# Engineering a nanobody against an HPr family phosphocarrier protein

The target is an HPr family phosphocarrier protein.

Target sequence: MISKKVTIKNPTGLHLRPAGLFCKMALEYESKITFRYRESEGNAKSVLSVLGACIKSGDTIEIVCEGKDESKALDAMVELVESGIGE

Starting nanobody, numbered sequentially along the chain: EVQLVESGGGVVQPGGSLRLSCAASGFTSDVVFDSWVRQAPGKGPEWVSSISYRNGQTYYADSVKGRFTISRDNSKNTLYLQMNSLRPEDTALYYCAREYFDGDGLDFKSSQGTLVTVSS

In silico complex, binder last:
Amino acid sequence: MISKKVTIKNPTGLHLRPAGLFCKMALEYESKITFRYRESEGNAKSVLSVLGACIKSGDTIEIVCEGKDESKALDAMVELVESGIGE
Amino acid sequence: EVQLVESGGGVVQPGGSLRLSCAASGFTSDVVFDSWVRQAPGKGPEWVSSISYRNGQTYYADSVKGRFTISRDNSKNTLYLQMNSLRPEDTALYYCAREYFDGDGLDFKSSQGTLVTVSS
């Protein structure tokens, strides 16, 4: 199990399109991928979970990966967020 | 087209239990999750729990972890949510949703909802 905190840089936060891209990246990996936001845990692979968290631009989340490919999963998720999630 | 019909809502006292059911009918391909979502009066939707369609892995929001259990009976195409140790803050409209790939995008279809009221 490994994790890293990242700050959401894109202007719309994890809303609509960025949420979809975030979930699609997470779904590429076998590892269980969760996120922590405001002391709550969410499912990084579920668009309903990500949208429901209402994560805004400038917010920090912790991405947690656990599984065979956890290092690759975490690296991919962090890089996606730091790149602005397609914005 | 898929239809989702939920049942099991009602009024229950704090500390009580309820079991919600969500029967799916129709055809859906590339299903990723079946999920429960709730919406309390005056608040936005809150994701509660998901179960992976492929491998049965379960996920829970911290607010319900240890009290709620998601499960699925594939032979009946039915999703369940066992809710124990209910609290007044669990009062909400509960609905089920199916998350799936629609071509190259993620989408979902949801039920209309069943009201759960936790009050003394």

Every structure and binding outcome described here is computed rather than measured.

## 1. Q to D at position 57

With Q to D at position 57, the binder is predicted to be on par with the parent sequence, the best design so far. Binder Q57 only grazes target K32, and D57 makes no lasting contact. An acid might be expected to pair with a nearby lysine, but no such pair appears. The starting design remains the parent.

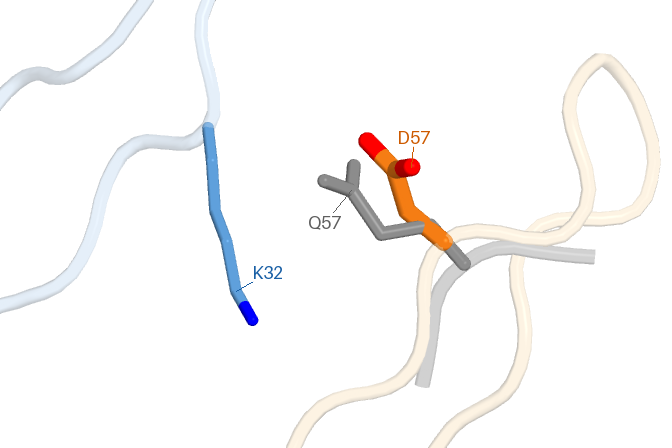
Q to D at position 57 beside target K32, with the old side chain in gray, the new one in orange and the target in blue. The close-ups each come from a single predicted structure, whose polar contacts are dashed; the text goes by what most predictions agree on, which may be fewer bonds.

## 2. E to T at position 99

The complex bearing E to T at position 99 is predicted to be far looser than the parent's. Binder E99 hydrogen bonds to target S46 and the backbone of V47, and lies against S46 and L48. With threonine, the binder has no reliable placement, perhaps because this short, neutral side chain cannot reproduce those bonds. The swap is dropped.

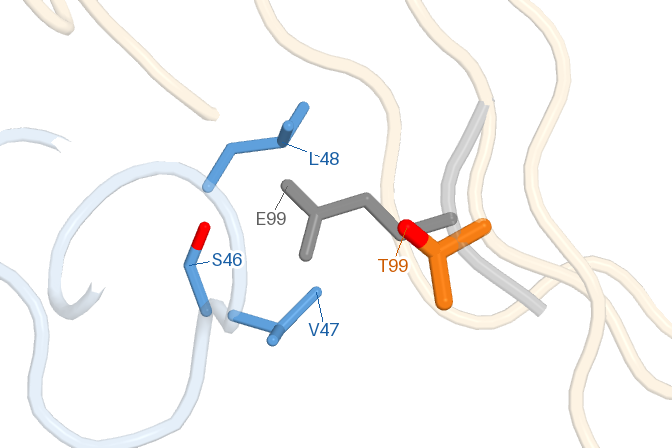
E to T at position 99, laid onto the parent's pose, with target S46, V47 and L48.

## 3. E to Q at position 99

For binding to the target, E to Q at position 99 is computed to be severely detrimental. No dependable arrangement of the complex emerges, although glutamine has nearly the same size and shape as glutamate. This suggests that the bonds to target S46 and V47 rely on the charged carboxylate, a strong acceptor for hydroxyl and backbone NH groups. The parent keeps E99.

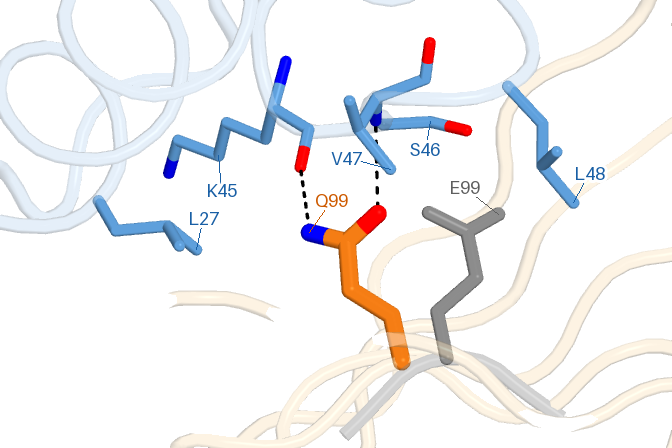
E to Q at position 99, with target L27, K45, S46, V47 and L48.

## 4. F to W at position 33

F to W at position 33 is a predicted impairment on this target. Binder F33 rests against target K45 and S46. W33 keeps both, reaches N43 and hydrogen bonds to the K45 backbone, while binder V37 and L106 gain contact with target L48 and S46, respectively. These gains do not explain the setback, though the larger ring may be awkward to accommodate. The swap is not kept.

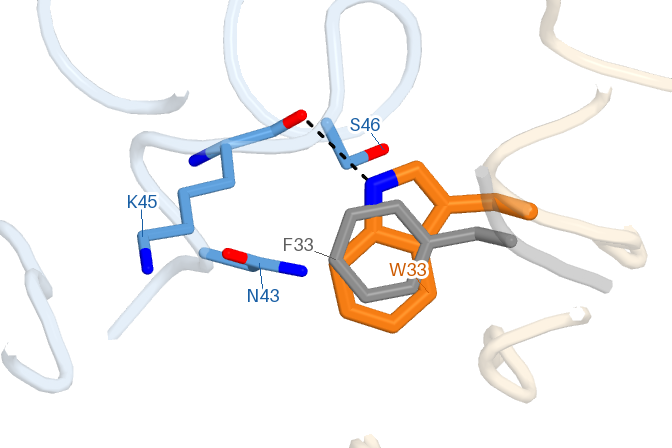
F to W at position 33, with target N43, K45 and S46.

## 5. F to L at position 33 and E to N at position 99

Introducing F to L at position 33 and E to N at position 99 is expected to lower binding sharply. In the parent, both residues meet target S46, but this candidate cannot be placed with confidence. Asparagine lacks the reach and charge of glutamate, which is a plausible cause, although the effect of leucine cannot be separated from it. Neither swap is carried forward.

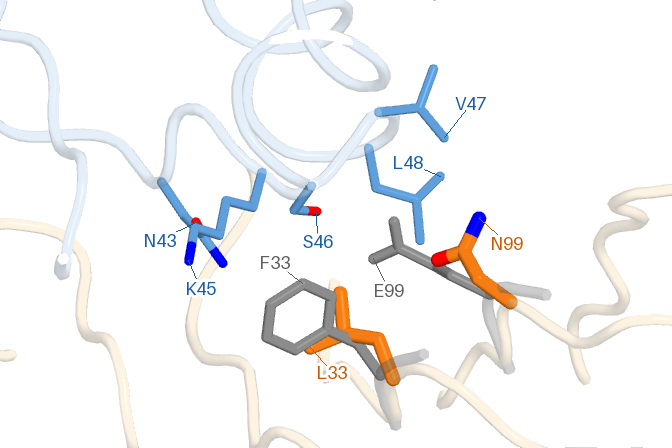
F to L at position 33 and E to N at position 99, laid onto the parent's pose, with target N43 and K45 through L48.

## 6. T to D at position 58 and E to F at position 99

For T to D at position 58 with E to F at position 99, predicted binding is greatly weakened relative to the parent sequence. Binder T58 only brushes target K32, whereas E99 makes hydrogen bonds that a phenyl ring cannot supply. The candidate's pose is uncertain. Position 99 is the likelier cause, but the pair does not isolate it, and both swaps are discarded.

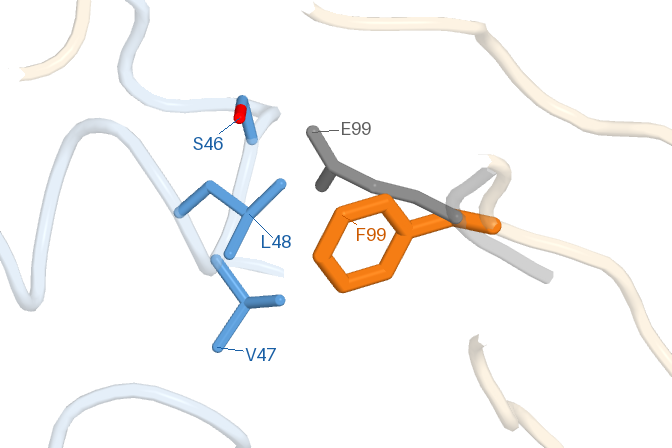
E to F at position 99, laid onto the parent's pose, with target S46, V47 and L48.

## 7. E to P at position 99

With E to P at position 99, the binder is modelled as far looser than the parent sequence. Proline offers no side-chain partner for target S46 or the V47 backbone, and its ring may also constrain the binder's loop. No trustworthy pose is available to tell these effects apart. E99 stays.

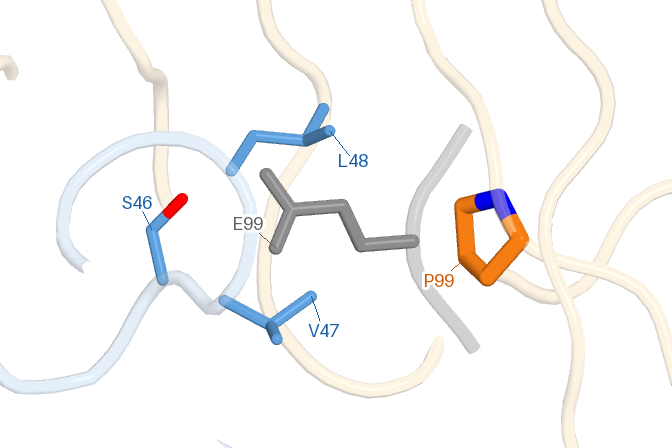
E to P at position 99, laid onto the parent's pose, with target S46, V47 and L48.

## 8. S to R at position 35

The complex bearing S to R at position 35 is expected to be much looser than the parent's. Binder S35 makes only glancing contact with target S46 and L48, both of which E99 also engages. Arginine leaves the binding geometry unresolved, possibly because a long, positive side chain crowds this spot. Light contact need not mean spare room. The swap is set aside.

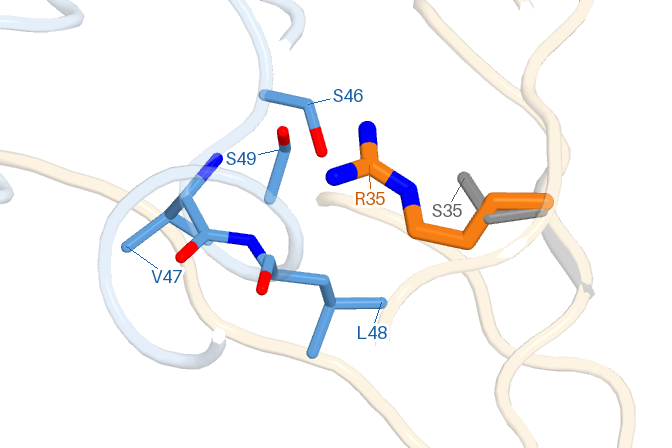
S to R at position 35, laid onto the parent's pose, with target S46 through S49.

## 9. E to M at position 99

For binding to the target, E to M at position 99 is predicted to be strongly detrimental. Methionine is long enough, in principle, to lie against target L48 as glutamate does, yet the candidate finds no convincing position. Length alone apparently cannot replace the hydrogen bonds to target S46 and V47. The parent is unchanged.

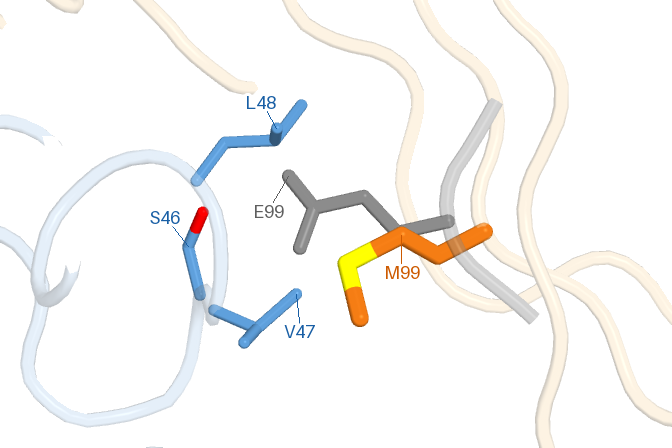
E to M at position 99, laid onto the parent's pose, with target S46, V47 and L48.

## 10. D to E at position 30

D to E at position 30 is, by prediction, a probable wash. Neither residue makes persistent contact with the target, and the swap preserves the charge while adding just one methylene group. The interface has little apparent reason to respond, and the parent retains D30.

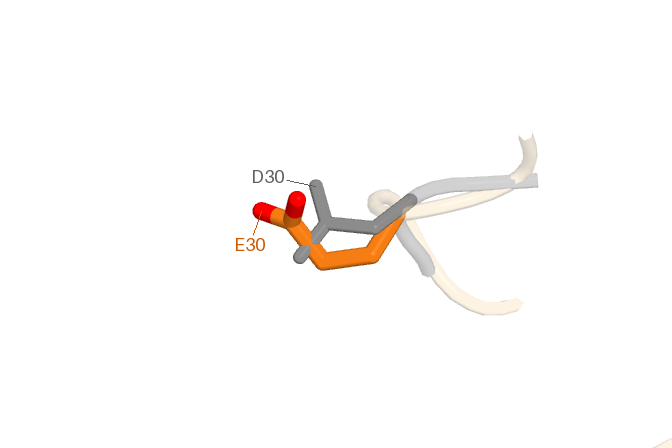
D to E at position 30, with no target residue near enough to be drawn.

## 11. E to L at position 99

Introducing E to L at position 99 is predicted to lower binding greatly. Leucine might seem a natural neighbor for target V47 and L48, but the parent engages V47 through its polar backbone, which a hydrocarbon side chain cannot hydrogen bond to. That mismatch may be why no well-defined complex results. The swap is rejected.

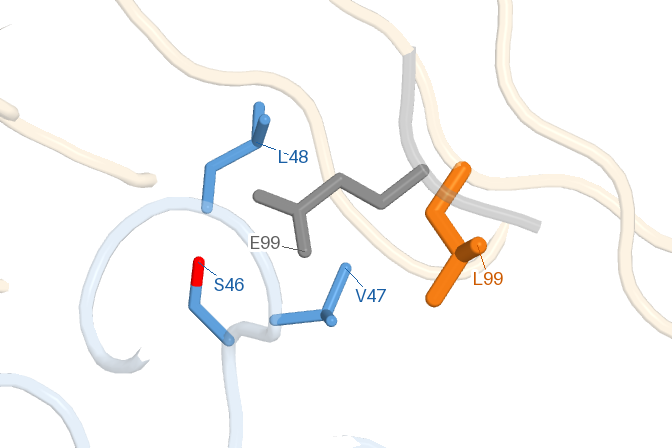
E to L at position 99, laid onto the parent's pose, with target S46, V47 and L48.

## 12. Y to S at position 59

For Y to S at position 59, computed binding is much weaker than that of the parent sequence. Binder Y59 lies across K32, T34 and N43 on the target's strands. Serine keeps a hydroxyl but gives up the ring, and the binder's placement becomes doubtful. The breadth and reach of tyrosine seem to matter, and Y59 is retained.

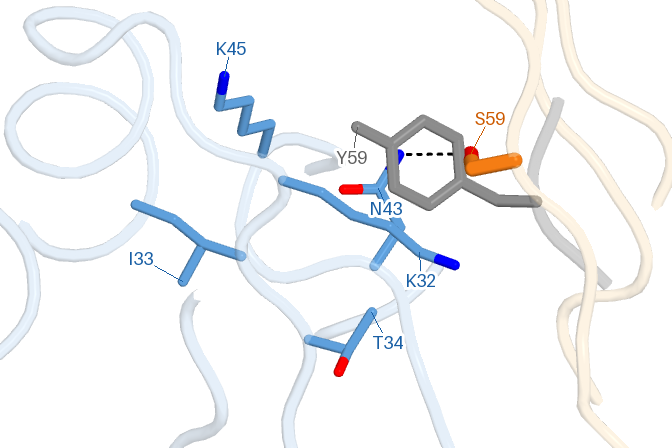
Y to S at position 59, with target K32, I33, T34, N43 and K45.

## 13. F to Q at position 33

With F to Q at position 33, the binder is predicted to be tighter than the parent sequence. Where F33 simply leans on target K45 and S46, Q33 hydrogen bonds to N43 and the K45 backbone while still touching S46. A slender, flexible, uncharged side chain may fit this junction of strand and loop better than a rigid ring. This candidate becomes the parent sequence.

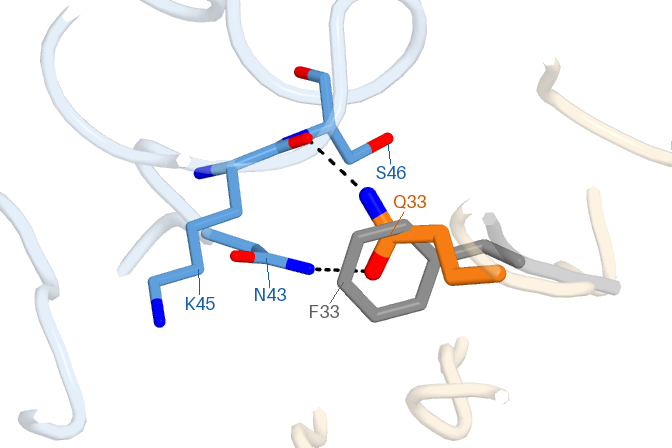
F to Q at position 33, with target N43, K45 and S46.

## 14. E to V at position 99

The complex bearing E to V at position 99 is computed to be far looser than the new parent's. Valine is short and nonpolar, unable to make glutamate's bonds to target S46 and V47, and no credible pose is found. The hydrogen bonds offered by binder Q33 do not appear to make E99 dispensable. The swap is dropped.

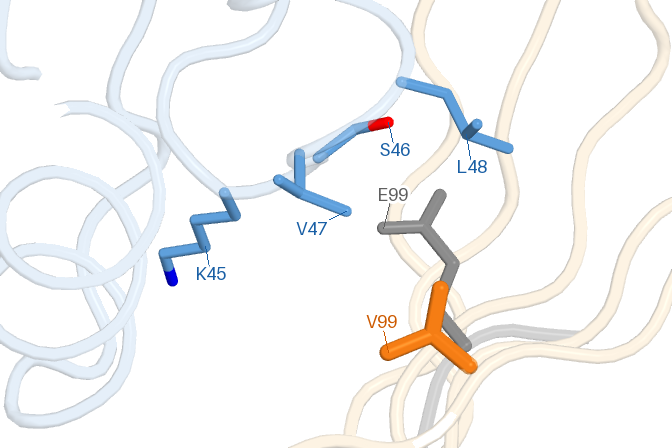
E to V at position 99, laid onto the parent's pose, with target K45 through L48.

## 15. Q to S at position 57 and L to I at position 106

For binding to the target, Q to S at position 57 with L to I at position 106 is predicted to be detrimental. In the current parent, Q57 rests against target K32. S57 loses that contact, and the hydrogen bond from the backbone of binder T58 to K32 also disappears.

Binder L106 sits on target helix residues C23, K24 and L27, whereas I106, branched closer to its backbone, trades L27 for V47. Either change could account for the decline, and neither is kept.

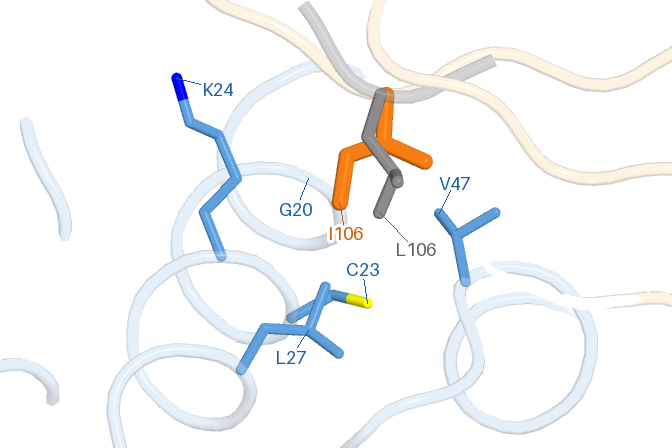
L to I at position 106, with target G20, C23, K24, L27 and V47.

## 16. V to I at position 31 and Q to D at position 57

V to I at position 31 with Q to D at position 57 is a predicted improvement on this target. Binder position 31 has no stable target contact before or after. Q57 lies against target K32, while D57 only skims E30 and K32, so the contacts do not explain the gain. D57 alone is neutral in candidate 1, but that binder still has F33, so the credit cannot simply go to I31. Both swaps enter the parent sequence.

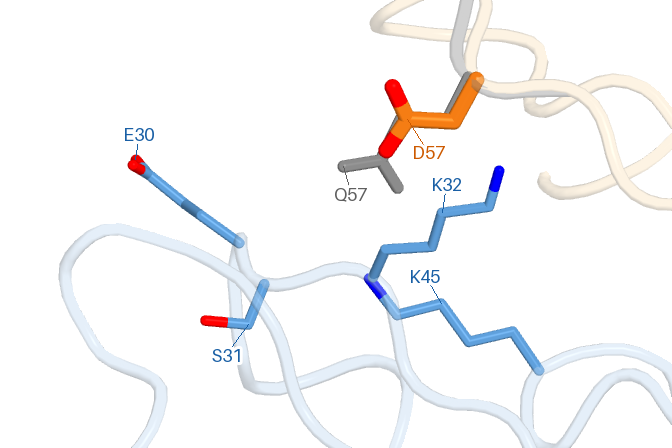
Q to D at position 57, with target E30, S31, K32 and K45.

## 17. Y to E at position 59

Introducing Y to E at position 59 is expected to lower binding severely. Tyrosine's packing against target K32, T34 and N43 dwindles to faint contact with K32 and N43. Elsewhere, binder Q33 loses its hydrogen bond to target N43, binder T58 its backbone bond to K32, and binder D62 its salt bridge with R36.

New contacts from binder V37 to target L48 and from binder E99 to target V47 do not compensate. The ring probably helps seat the binder along the target's strands, and Y59 stays.

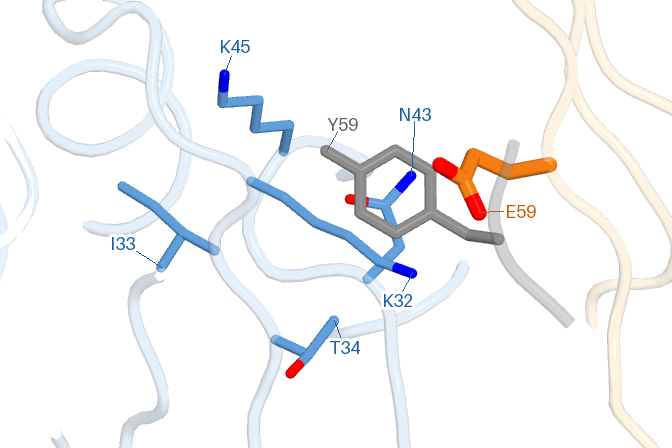
Y to E at position 59, with target K32, I33, T34, N43 and K45.

## 18. Q to M at position 33

For Q to M at position 33, predicted binding is improved relative to the parent sequence. In this parent, Q33 hydrogen bonds to target N43 and lies against K45. M33 keeps only the K45 contact, so the contacts alone do not account for the gain. Methionine, also flexible and uncharged, may suit the hydrocarbon stem of lysine while costing less to remove from water. The swap is carried forward.

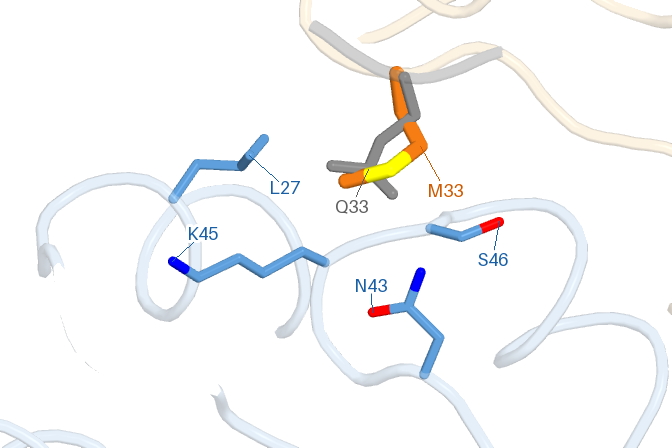
Q to M at position 33, with target L27, N43, K45 and S46.

## 19. M to D at position 33

With M to D at position 33, the binder is modelled as far looser than the parent sequence. D33 restores a hydrogen bond to target N43 but gives up the packing against K45. Binder L106 also loses target C23, while binder D62 picks up target S40. A short, charged side chain may be too costly to bury here, even with a hydrogen bond. The parent keeps M33.

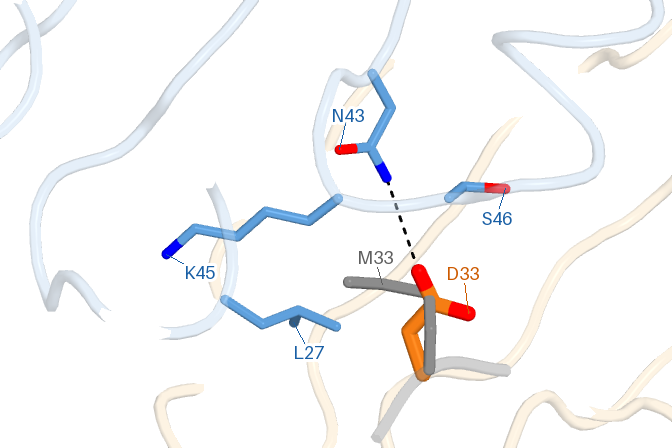
M to D at position 33, with target L27, N43, K45 and S46.

## The resulting design

The best design is candidate 18, which is predicted to bind far better than the starting nanobody and has a confidently modelled interface. Relative to the start, it carries V to I at position 31, F to M at position 33 and Q to D at position 57.

Final sequence: EVQLVESGGGVVQPGGSLRLSCAASGFTSDIVMDSWVRQAPGKGPEWVSSISYRNGDTYYADSVKGRFTISRDNSKNTLYLQMNSLRPEDTALYYCAREYFDGDGLDFKSSQGTLVTVSS

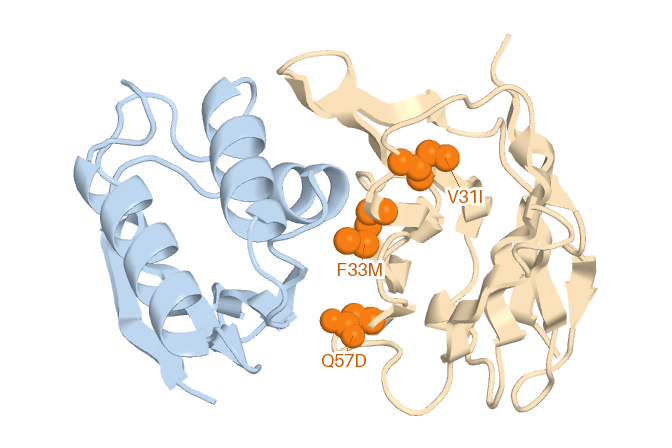
The whole final complex, with the target in pale blue, the binder in pale orange and the side chains that differ from the start as orange spheres.

## What this target wants from a binder

The predictions favor two anchors on the binder. Glutamate at position 99 hydrogen bonds to target S46 and the V47 backbone, and every replacement tried, even glutamine, fares far worse. Tyrosine at position 59 covers target K32, T34 and N43, where neither serine nor glutamate can stand in for it.

At binder position 33, they favor a flexible, uncharged side chain against target K45, with methionine ahead of glutamine and glutamine ahead of phenylalanine. They also favor keeping the small serine at position 35. I31 and D57 are supported as a pair, for reasons that remain unclear, and position 30 accepts either acid.

Around these positions, the modelled interface sets binder V32, F101 and L106 against the target helix bearing L27, binder F108 against target L48, and binder W47 against target G42, N43 and S49. Binder D62 and K65 form salt bridges with target R36 and E41, respectively. None of these is varied alone, so the case for keeping them rests mainly on their contacts.

The predictions argue against removing the carboxylate at binder position 99 or the ring at 59, and against arginine at 35 or tryptophan or aspartate at 33. They also caution against choosing a residue for its hydrogen bonds alone: at position 33, suitable shape and a lack of charge appear to matter more.